Biochemist: This site poses a mixed chemical problem. Greasy leucines and phenylalanines sit beside lysines and an arginine, with exposed backbone between them. A binder has to cover the grease, answer the positive charge and avoid burying polar groups without partners. The target is the dehydratase medium subunit from Clostridium pasteurianum, possibly one domain of it.
Target sequence: MKEKFNINKPTINVYFNPNIKDKNILNNILLGMEEESIPYKIEENSEKDSVKLGYIAAKNSKLEVGIGIGTDNIIVIHYSKLTLNNPLFKVKITDTKKNIRFIGANAARLVKKNPFKNMDFMY
The binder is a nanobody, numbered straight along its chain.
Starting binder: QVQLQESGGGLVQAGGSLRLSCAVSGIPALEHPIYWYRQAPGKQRELVAIILVEDDIIYADSAKGRFTISRDNTKNTVYLQMDNLKPEDTAVYYCNARINLGQYWGQGTQVTVSS

Structural biologist: Everything here, structures and binding effects alike, is computed, not measured. In the starting model, binder I50, L52 and I58 lie over the target's greasy surface, D56 faces K81, and Y35 and R98 reach target backbone. L101, in CDR3, sits by V51 and N85.

Biochemist: The first candidate carries L52F and I58T, both in CDR2. Is it predicted to bind the target more strongly?

Structural biologist: No, it is predicted to bind far more weakly, so the start remains the best design so far. L52 touches target Y79, and I58 lies against L88, L110 and F116. The model finds no reliable pose for the variant, so there are no new contacts to compare. Threonine's smaller, more polar side chain may suit that greasy patch poorly, but the two mutations aren't separated.

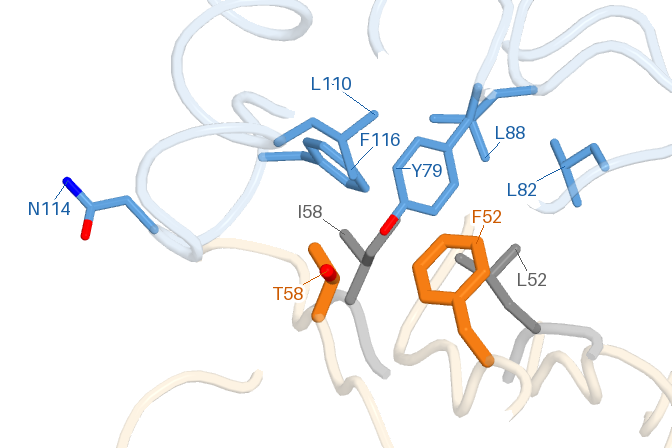
Close-up of L52F and I58T near target residues Y79, L88, L110 and F116, with old side chains gray, new ones orange and the target blue. Here and below, any dashes link polar atoms that lie close in one sampled model; only those that persist from model to model count as bonds in the text.

Biochemist: Next, I50V alone, in CDR2. Does it damage binding to the target?

Structural biologist: It does; predicted binding suffers, and the start is kept. I50 rests on target F89, and V50 holds no lasting contact, although neighboring L47 gains F116. Valine is shorter than isoleucine, which probably leaves F89 less well covered.

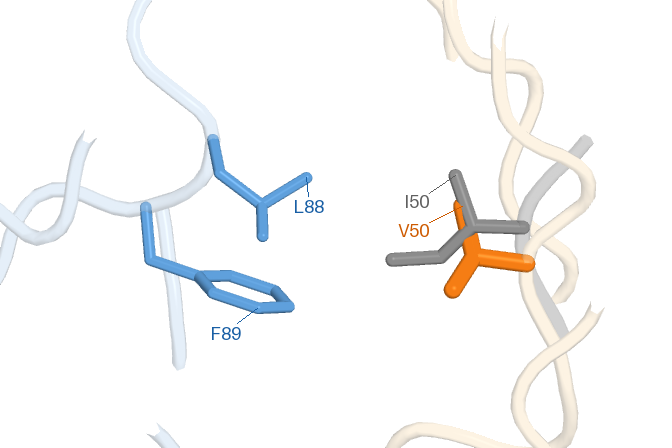
Close-up of I50V, with target residues L88 and F89.

Biochemist: Now D56E in CDR2 with R98V in CDR3. Frankly, is that bad news for binding?

Structural biologist: No, good news: predicted binding rises, and this pair becomes the best design so far. D56 bonds to target Y79 and pairs with K81. E56 keeps both and adds a salt bridge to K113, perhaps because its side chain is longer. R98 gives up its hydrogen bonds to the backbone of L88 and Y123, and V98 only grazes N86 and P87. Q103 now bonds to the backbone of Y123. The model doesn't say which mutation helps.

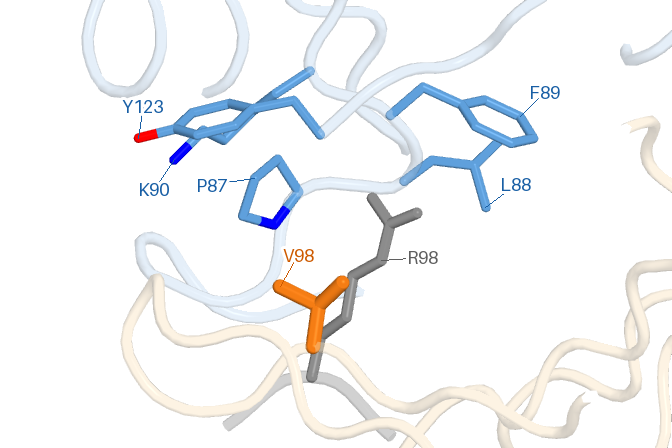
Close-up of R98V, with target residues P87, L88, F89, K90 and Y123.

Biochemist: From there, E56L, V98L and Q103W together. Is this candidate predicted to bind more strongly?

Structural biologist: No, it is predicted to bind more weakly, and all three are dropped. L56 still touches target Y79 but loses the hydrogen bond there and both salt bridges, to K81 and K113. L98 gains P87 and K90, while W103 keeps Q103's contacts with Y123. A likely reason is that uncharged leucine can't answer two lysines, though the other changes may contribute.

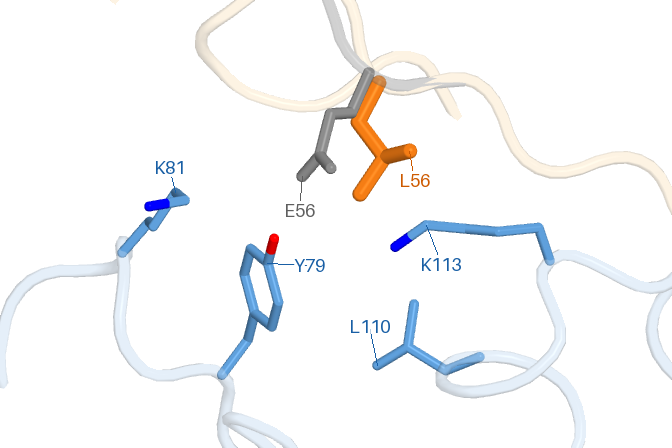
Close-up of E56L, with target residues Y79, K81, L110 and K113.

Biochemist: E31D in CDR1, I58F in CDR2 and V98F in CDR3. Does the trio damage binding?

Structural biologist: It doesn't; predicted binding is stable. With no gain, the best design so far stands. Position 31 has no lasting contact before or after. F58 keeps I58's contacts with target L110 and F116 and adds K113, while F98 reaches P87 and K90. Against that, L101 loses P87 and Q103 loses its bond to the backbone of Y123. Gains and losses may simply offset.

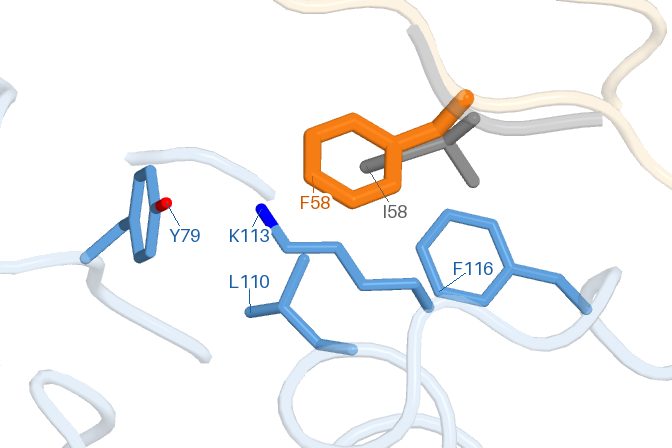
Close-up of I58F, with target residues Y79, L110, K113 and F116.

Biochemist: V98F again, this time with N100D, both in CDR3. Is that bad news?

Structural biologist: No, it's neutral news: predicted binding is about the same, and neither mutation is carried forward. F98 lies against target K90. D100 keeps N100's hydrogen bond to N86, which is plausible because the binder's backbone makes it, not the side chain. Meanwhile L101 loses P87, and Q103 loses Y123 entirely.

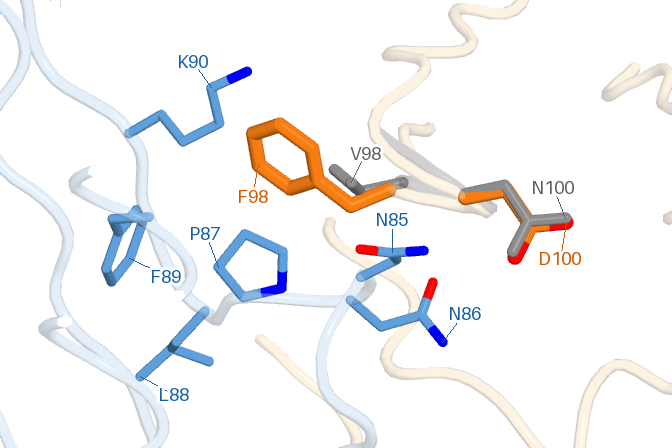
Close-up of V98F and N100D, with target residues N85, N86, P87, L88, F89 and K90.

Biochemist: P33L in CDR1, paired with V98F. Does this one appear to bind more strongly?

Structural biologist: No, it is predicted to bind more weakly, so the best design so far is unchanged. L33 keeps P33's contact with target L82 and adds L88. F98 gains P87 and K90, and R45 gains a backbone bond to F121. The one listed loss is Q103's contact with Y123. These contacts don't explain the decline.

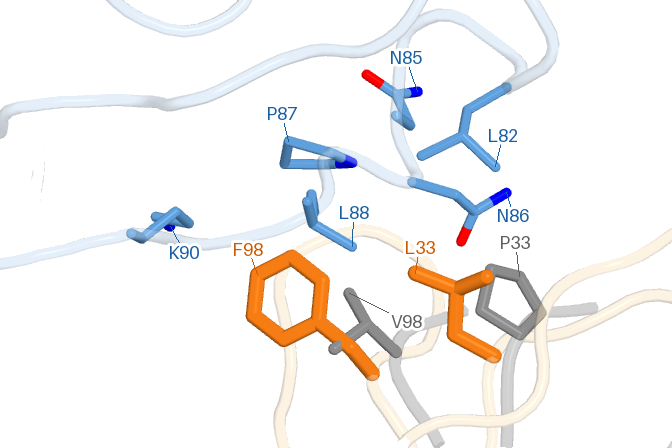
Close-up of P33L and V98F, with target residues L82, N85, N86, P87, L88 and K90.

Biochemist: H32Y in CDR1, with N100D and Q103S in CDR3. Does the set damage binding?

Structural biologist: It doesn't; predicted binding improves, and all three mutations are kept. H32 has only a glancing touch on target N86, while Y32 lies firmly against it, perhaps because tyrosine is larger. D100 retains the backbone bond to N86. S103 loses Q103's contacts with Y123, so those seem dispensable in this combination. No single mutation can claim the gain.

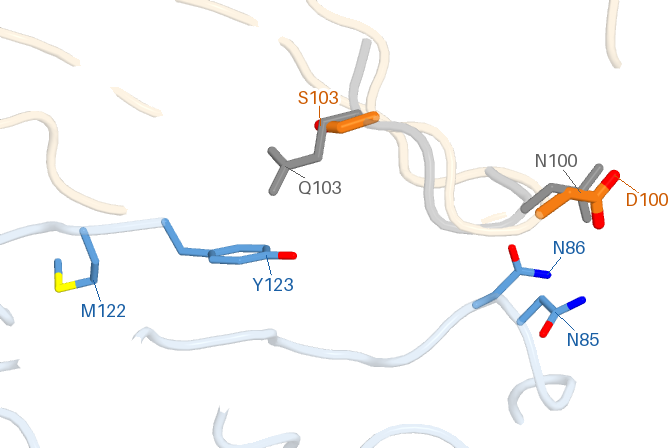
Close-up of N100D and Q103S, with target residues N85, N86, M122 and Y123.

Biochemist: L52F returns, with I99F and L101D in CDR3. Is it bad news for binding?

Structural biologist: Yes, predicted binding suffers badly, and the best design so far stays. F52 keeps target Y79 and even adds L82 and L88, and position 99 still just grazes N86. D101, however, loses V51, N85 and P87 along with the backbone pairing to N85. Y35 also lets go of L88 and F89. A charged aspartate is probably a poor replacement for leucine beside V51 and P87, but the blame can't be assigned to it alone.

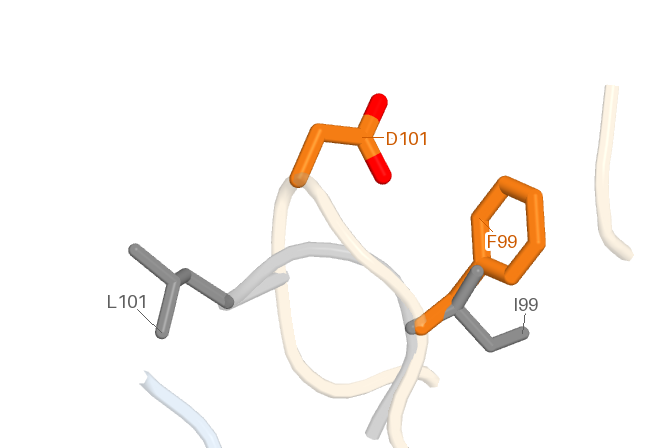
Close-up of L101D and I99F, the old binder laid onto the new pose, with no target residue close enough to be drawn.

Biochemist: L52D on its own. Is it predicted to bind more strongly?

Structural biologist: No, it is predicted to bind far more weakly, and L52 is kept. L52 touches target Y79; with D52 the model reaches no trustworthy pose. Here the mutation stands alone, so the loss is its own. Aspartate's negative charge probably pays a penalty where leucine offers a greasy surface.

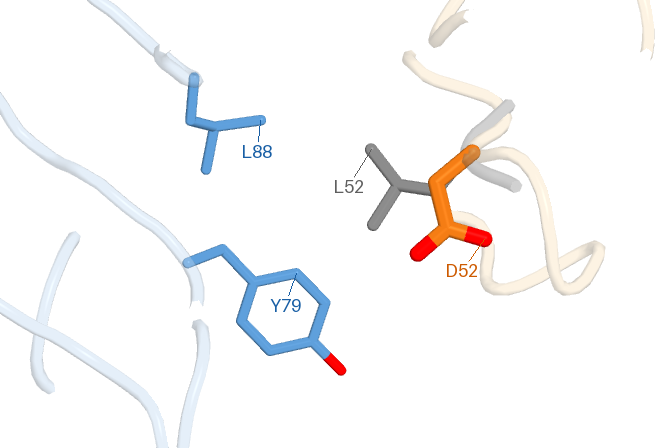
Close-up of L52D, the variant laid onto the earlier design's pose, with target residues Y79 and L88.

Biochemist: I50L and E54M in CDR2, plus V98A in CDR3. Do they damage binding?

Structural biologist: They do; predicted binding drops heavily, and none is carried forward. L50 keeps target F89 and adds L88. M54 loses E54's faint touch on K81, and A98 keeps only a light brush with N86. Those small differences don't account for so large a fall.

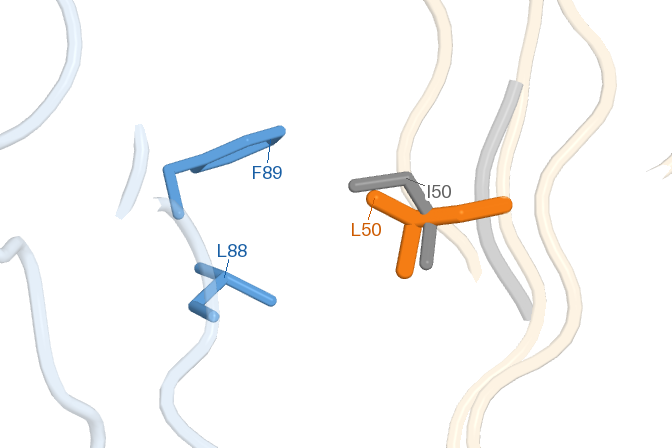
Close-up of I50L, with target residues L88 and F89.

Biochemist: Y32N in CDR1, Y59N in CDR2 and L101A in CDR3. Bad news?

Structural biologist: Yes, predicted binding suffers, and the best design so far holds. N32 swaps Y32's contact with target N86 for a hydrogen bond. N59 keeps the backbone pairing with F116. A101 loses V51, N85 and P87, plus the backbone pairing to N85. Alanine is probably too small to replace leucine there, though three mutations share the result.

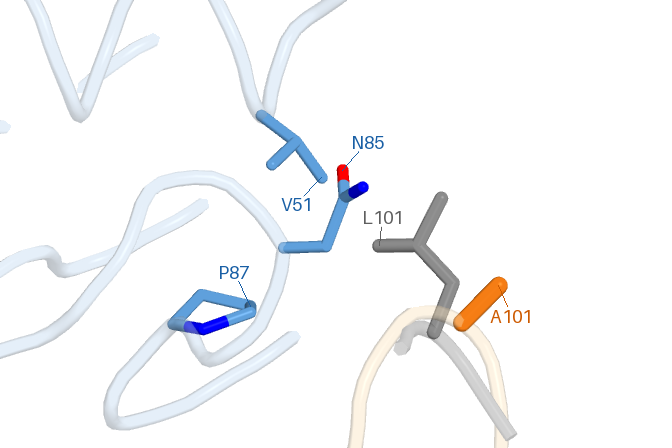
Close-up of L101A, with target residues V51, N85 and P87.

Biochemist: P33L, I58F and I99L, one in each CDR. Does this candidate bind more strongly?

Structural biologist: Yes, it is predicted to bind more strongly, and it becomes the best design so far. F58 keeps target L110 and F116 and adds Y79 and K113, probably because its ring is larger than isoleucine's side chain. L33 stays on L82, and L99 still only skims N86. There are costs: Y32 loses N86, and L101 loses V51 and its backbone pairing to N85. The credit remains shared.

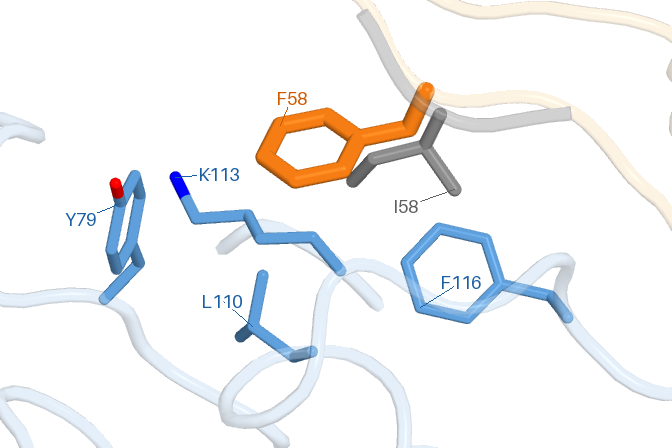
Close-up of I58F, with target residues Y79, L110, K113 and F116.

Biochemist: L30G, F58L and L99V. Does this damage binding?

Structural biologist: It does; predicted binding suffers, and F58 stays along with the rest. L58 loses target Y79 and K113, though it keeps L110 and F116 and gains L88. Position 30 has no lasting contact either way, and V99 only skims N86. D100's backbone bond to N86 also goes. Leucine lacks phenylalanine's ring, which may matter here, but the mutations aren't separated.

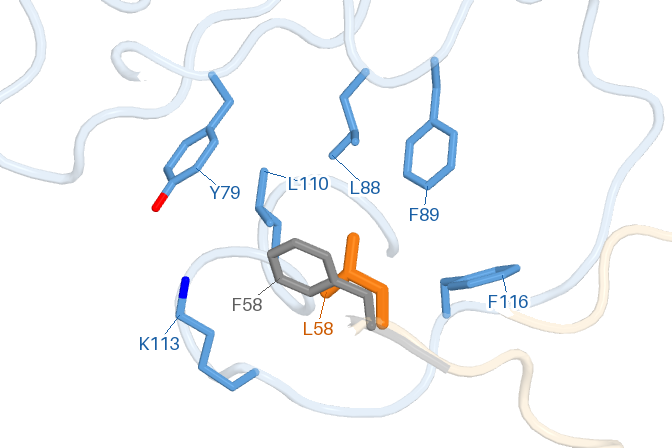
Close-up of F58L, with target residues Y79, L88, F89, L110, K113 and F116.

Biochemist: A single mutation, N96T, in CDR3. Is it bad news?

Structural biologist: No, good news: predicted binding rises, and N96T joins the best design so far. The gain belongs to this mutation alone. Its own contacts don't explain it, since N96 just brushes target Y123 and T96 has no lasting contact. What returns is L101's hold on V51 and N85, including the backbone pairing, so the benefit may be indirect.

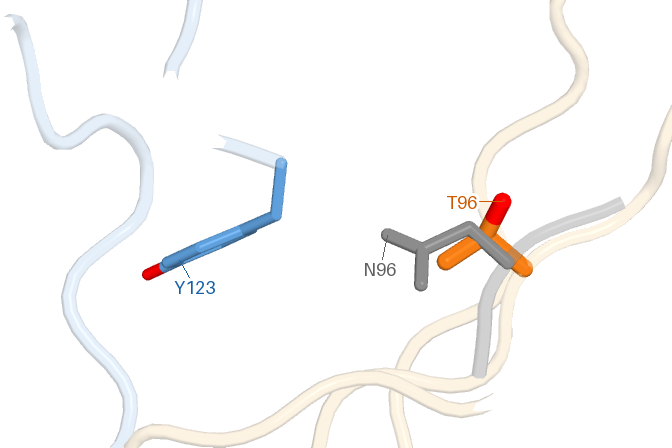
Close-up of N96T, with target residue Y123.

Biochemist: Y35V in CDR1 with L99T in CDR3. Is it predicted to bind more strongly?

Structural biologist: No, it is predicted to bind far more weakly, and both are rejected. Y35's side chain bonds to the backbone of target L88 and lies against F89 and Y123; V35 holds none of these. T99 gains a backbone bond to N86, while D100 loses its own. Valine has neither the hydroxyl nor the ring of tyrosine, a likely reason for much of the loss.

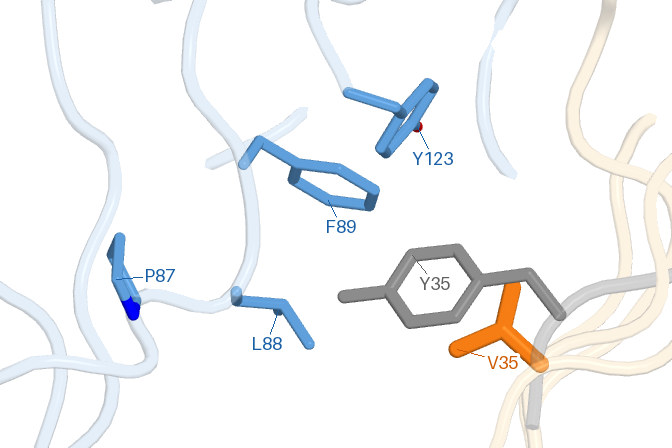
Close-up of Y35V, with target residues P87, L88, F89 and Y123.

Biochemist: P28T in CDR1, with V98F once more. Do they damage binding?

Structural biologist: They do; predicted binding falls heavily, and the best design so far is untouched. Position 28 has no lasting contact before or after, and F98 keeps V98's contact with target Y123. The only listed loss is F58's contact with Y79, too little to explain the size of the drop.

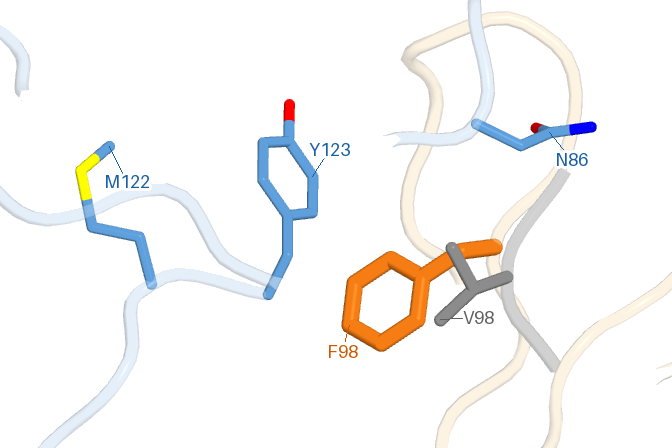
Close-up of V98F, with target residues N86, M122 and Y123.

Biochemist: L52I in CDR2, with V98F and G102E in CDR3. Bad news for binding?

Structural biologist: Yes, predicted binding suffers badly, and none of the three is kept. I52 retains target Y79 and L82, F98 adds N86 and P87 to Y123, and E102 finds no lasting contact. L101 loses P87. The contacts again leave the large drop unexplained.

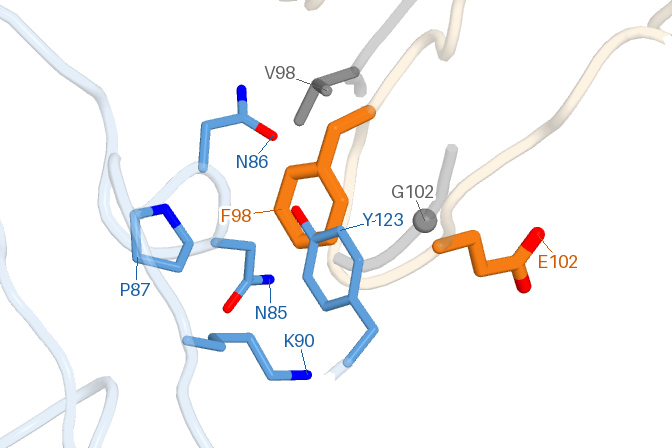
Close-up of V98F and G102E, with target residues N85, N86, P87, K90 and Y123.

Biochemist: Which design finishes as the overall best?

Structural biologist: The one completed by N96T. It carries H32Y, P33L, D56E, I58F, N96T, R98V, I99L, N100D and Q103S, and is predicted to bind far more strongly than the start.
Final binder: QVQLQESGGGLVQAGGSLRLSCAVSGIPALEYLIYWYRQAPGKQRELVAIILVEDEIFYADSAKGRFTISRDNTKNTVYLQMDNLKPEDTAVYYCTAVLDLGSYWGQGTQVTVSS

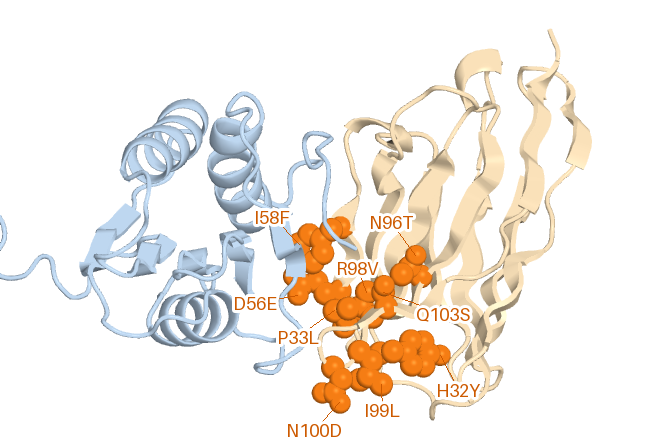
The whole final complex, target pale blue and binder pale orange, with side chains that differ from the start as orange spheres.

Biochemist: So what does this target want from a binder?

Structural biologist: The predictions favor a greasy CDR2 core. They favor leucine at 52, where aspartate alone is very costly and neither phenylalanine nor isoleucine appears in a successful combination. They favor isoleucine at 50, since valine alone weakens binding. At 58 a large aromatic looks best, more tentatively, because I58F is neutral in one combination and helpful in another.

Biochemist: And the charged and polar positions?

Structural biologist: A long acid at 56 suits K81 and K113, and D61 pairs with R109 throughout the final interface. Tyrosine at 35 offers both a ring and a hydrogen bond to the backbone of L88. Leucine at 101 fits by V51, N85 and P87; aspartate and alanine there both accompany losses. These readings, apart from D61, which is never varied, rest on combined mutations.

Biochemist: What should a designer avoid?

Structural biologist: Avoid charge at 52 and shortening 50. Be wary of enlarging V98: phenylalanine there adds contacts but never accompanies a gain. Threonine at 96 helps by itself, without a clear contact to explain it. The broader lesson is that extra contacts alone don't guarantee stronger predicted binding, and whether any of these designs truly binds remains unknown.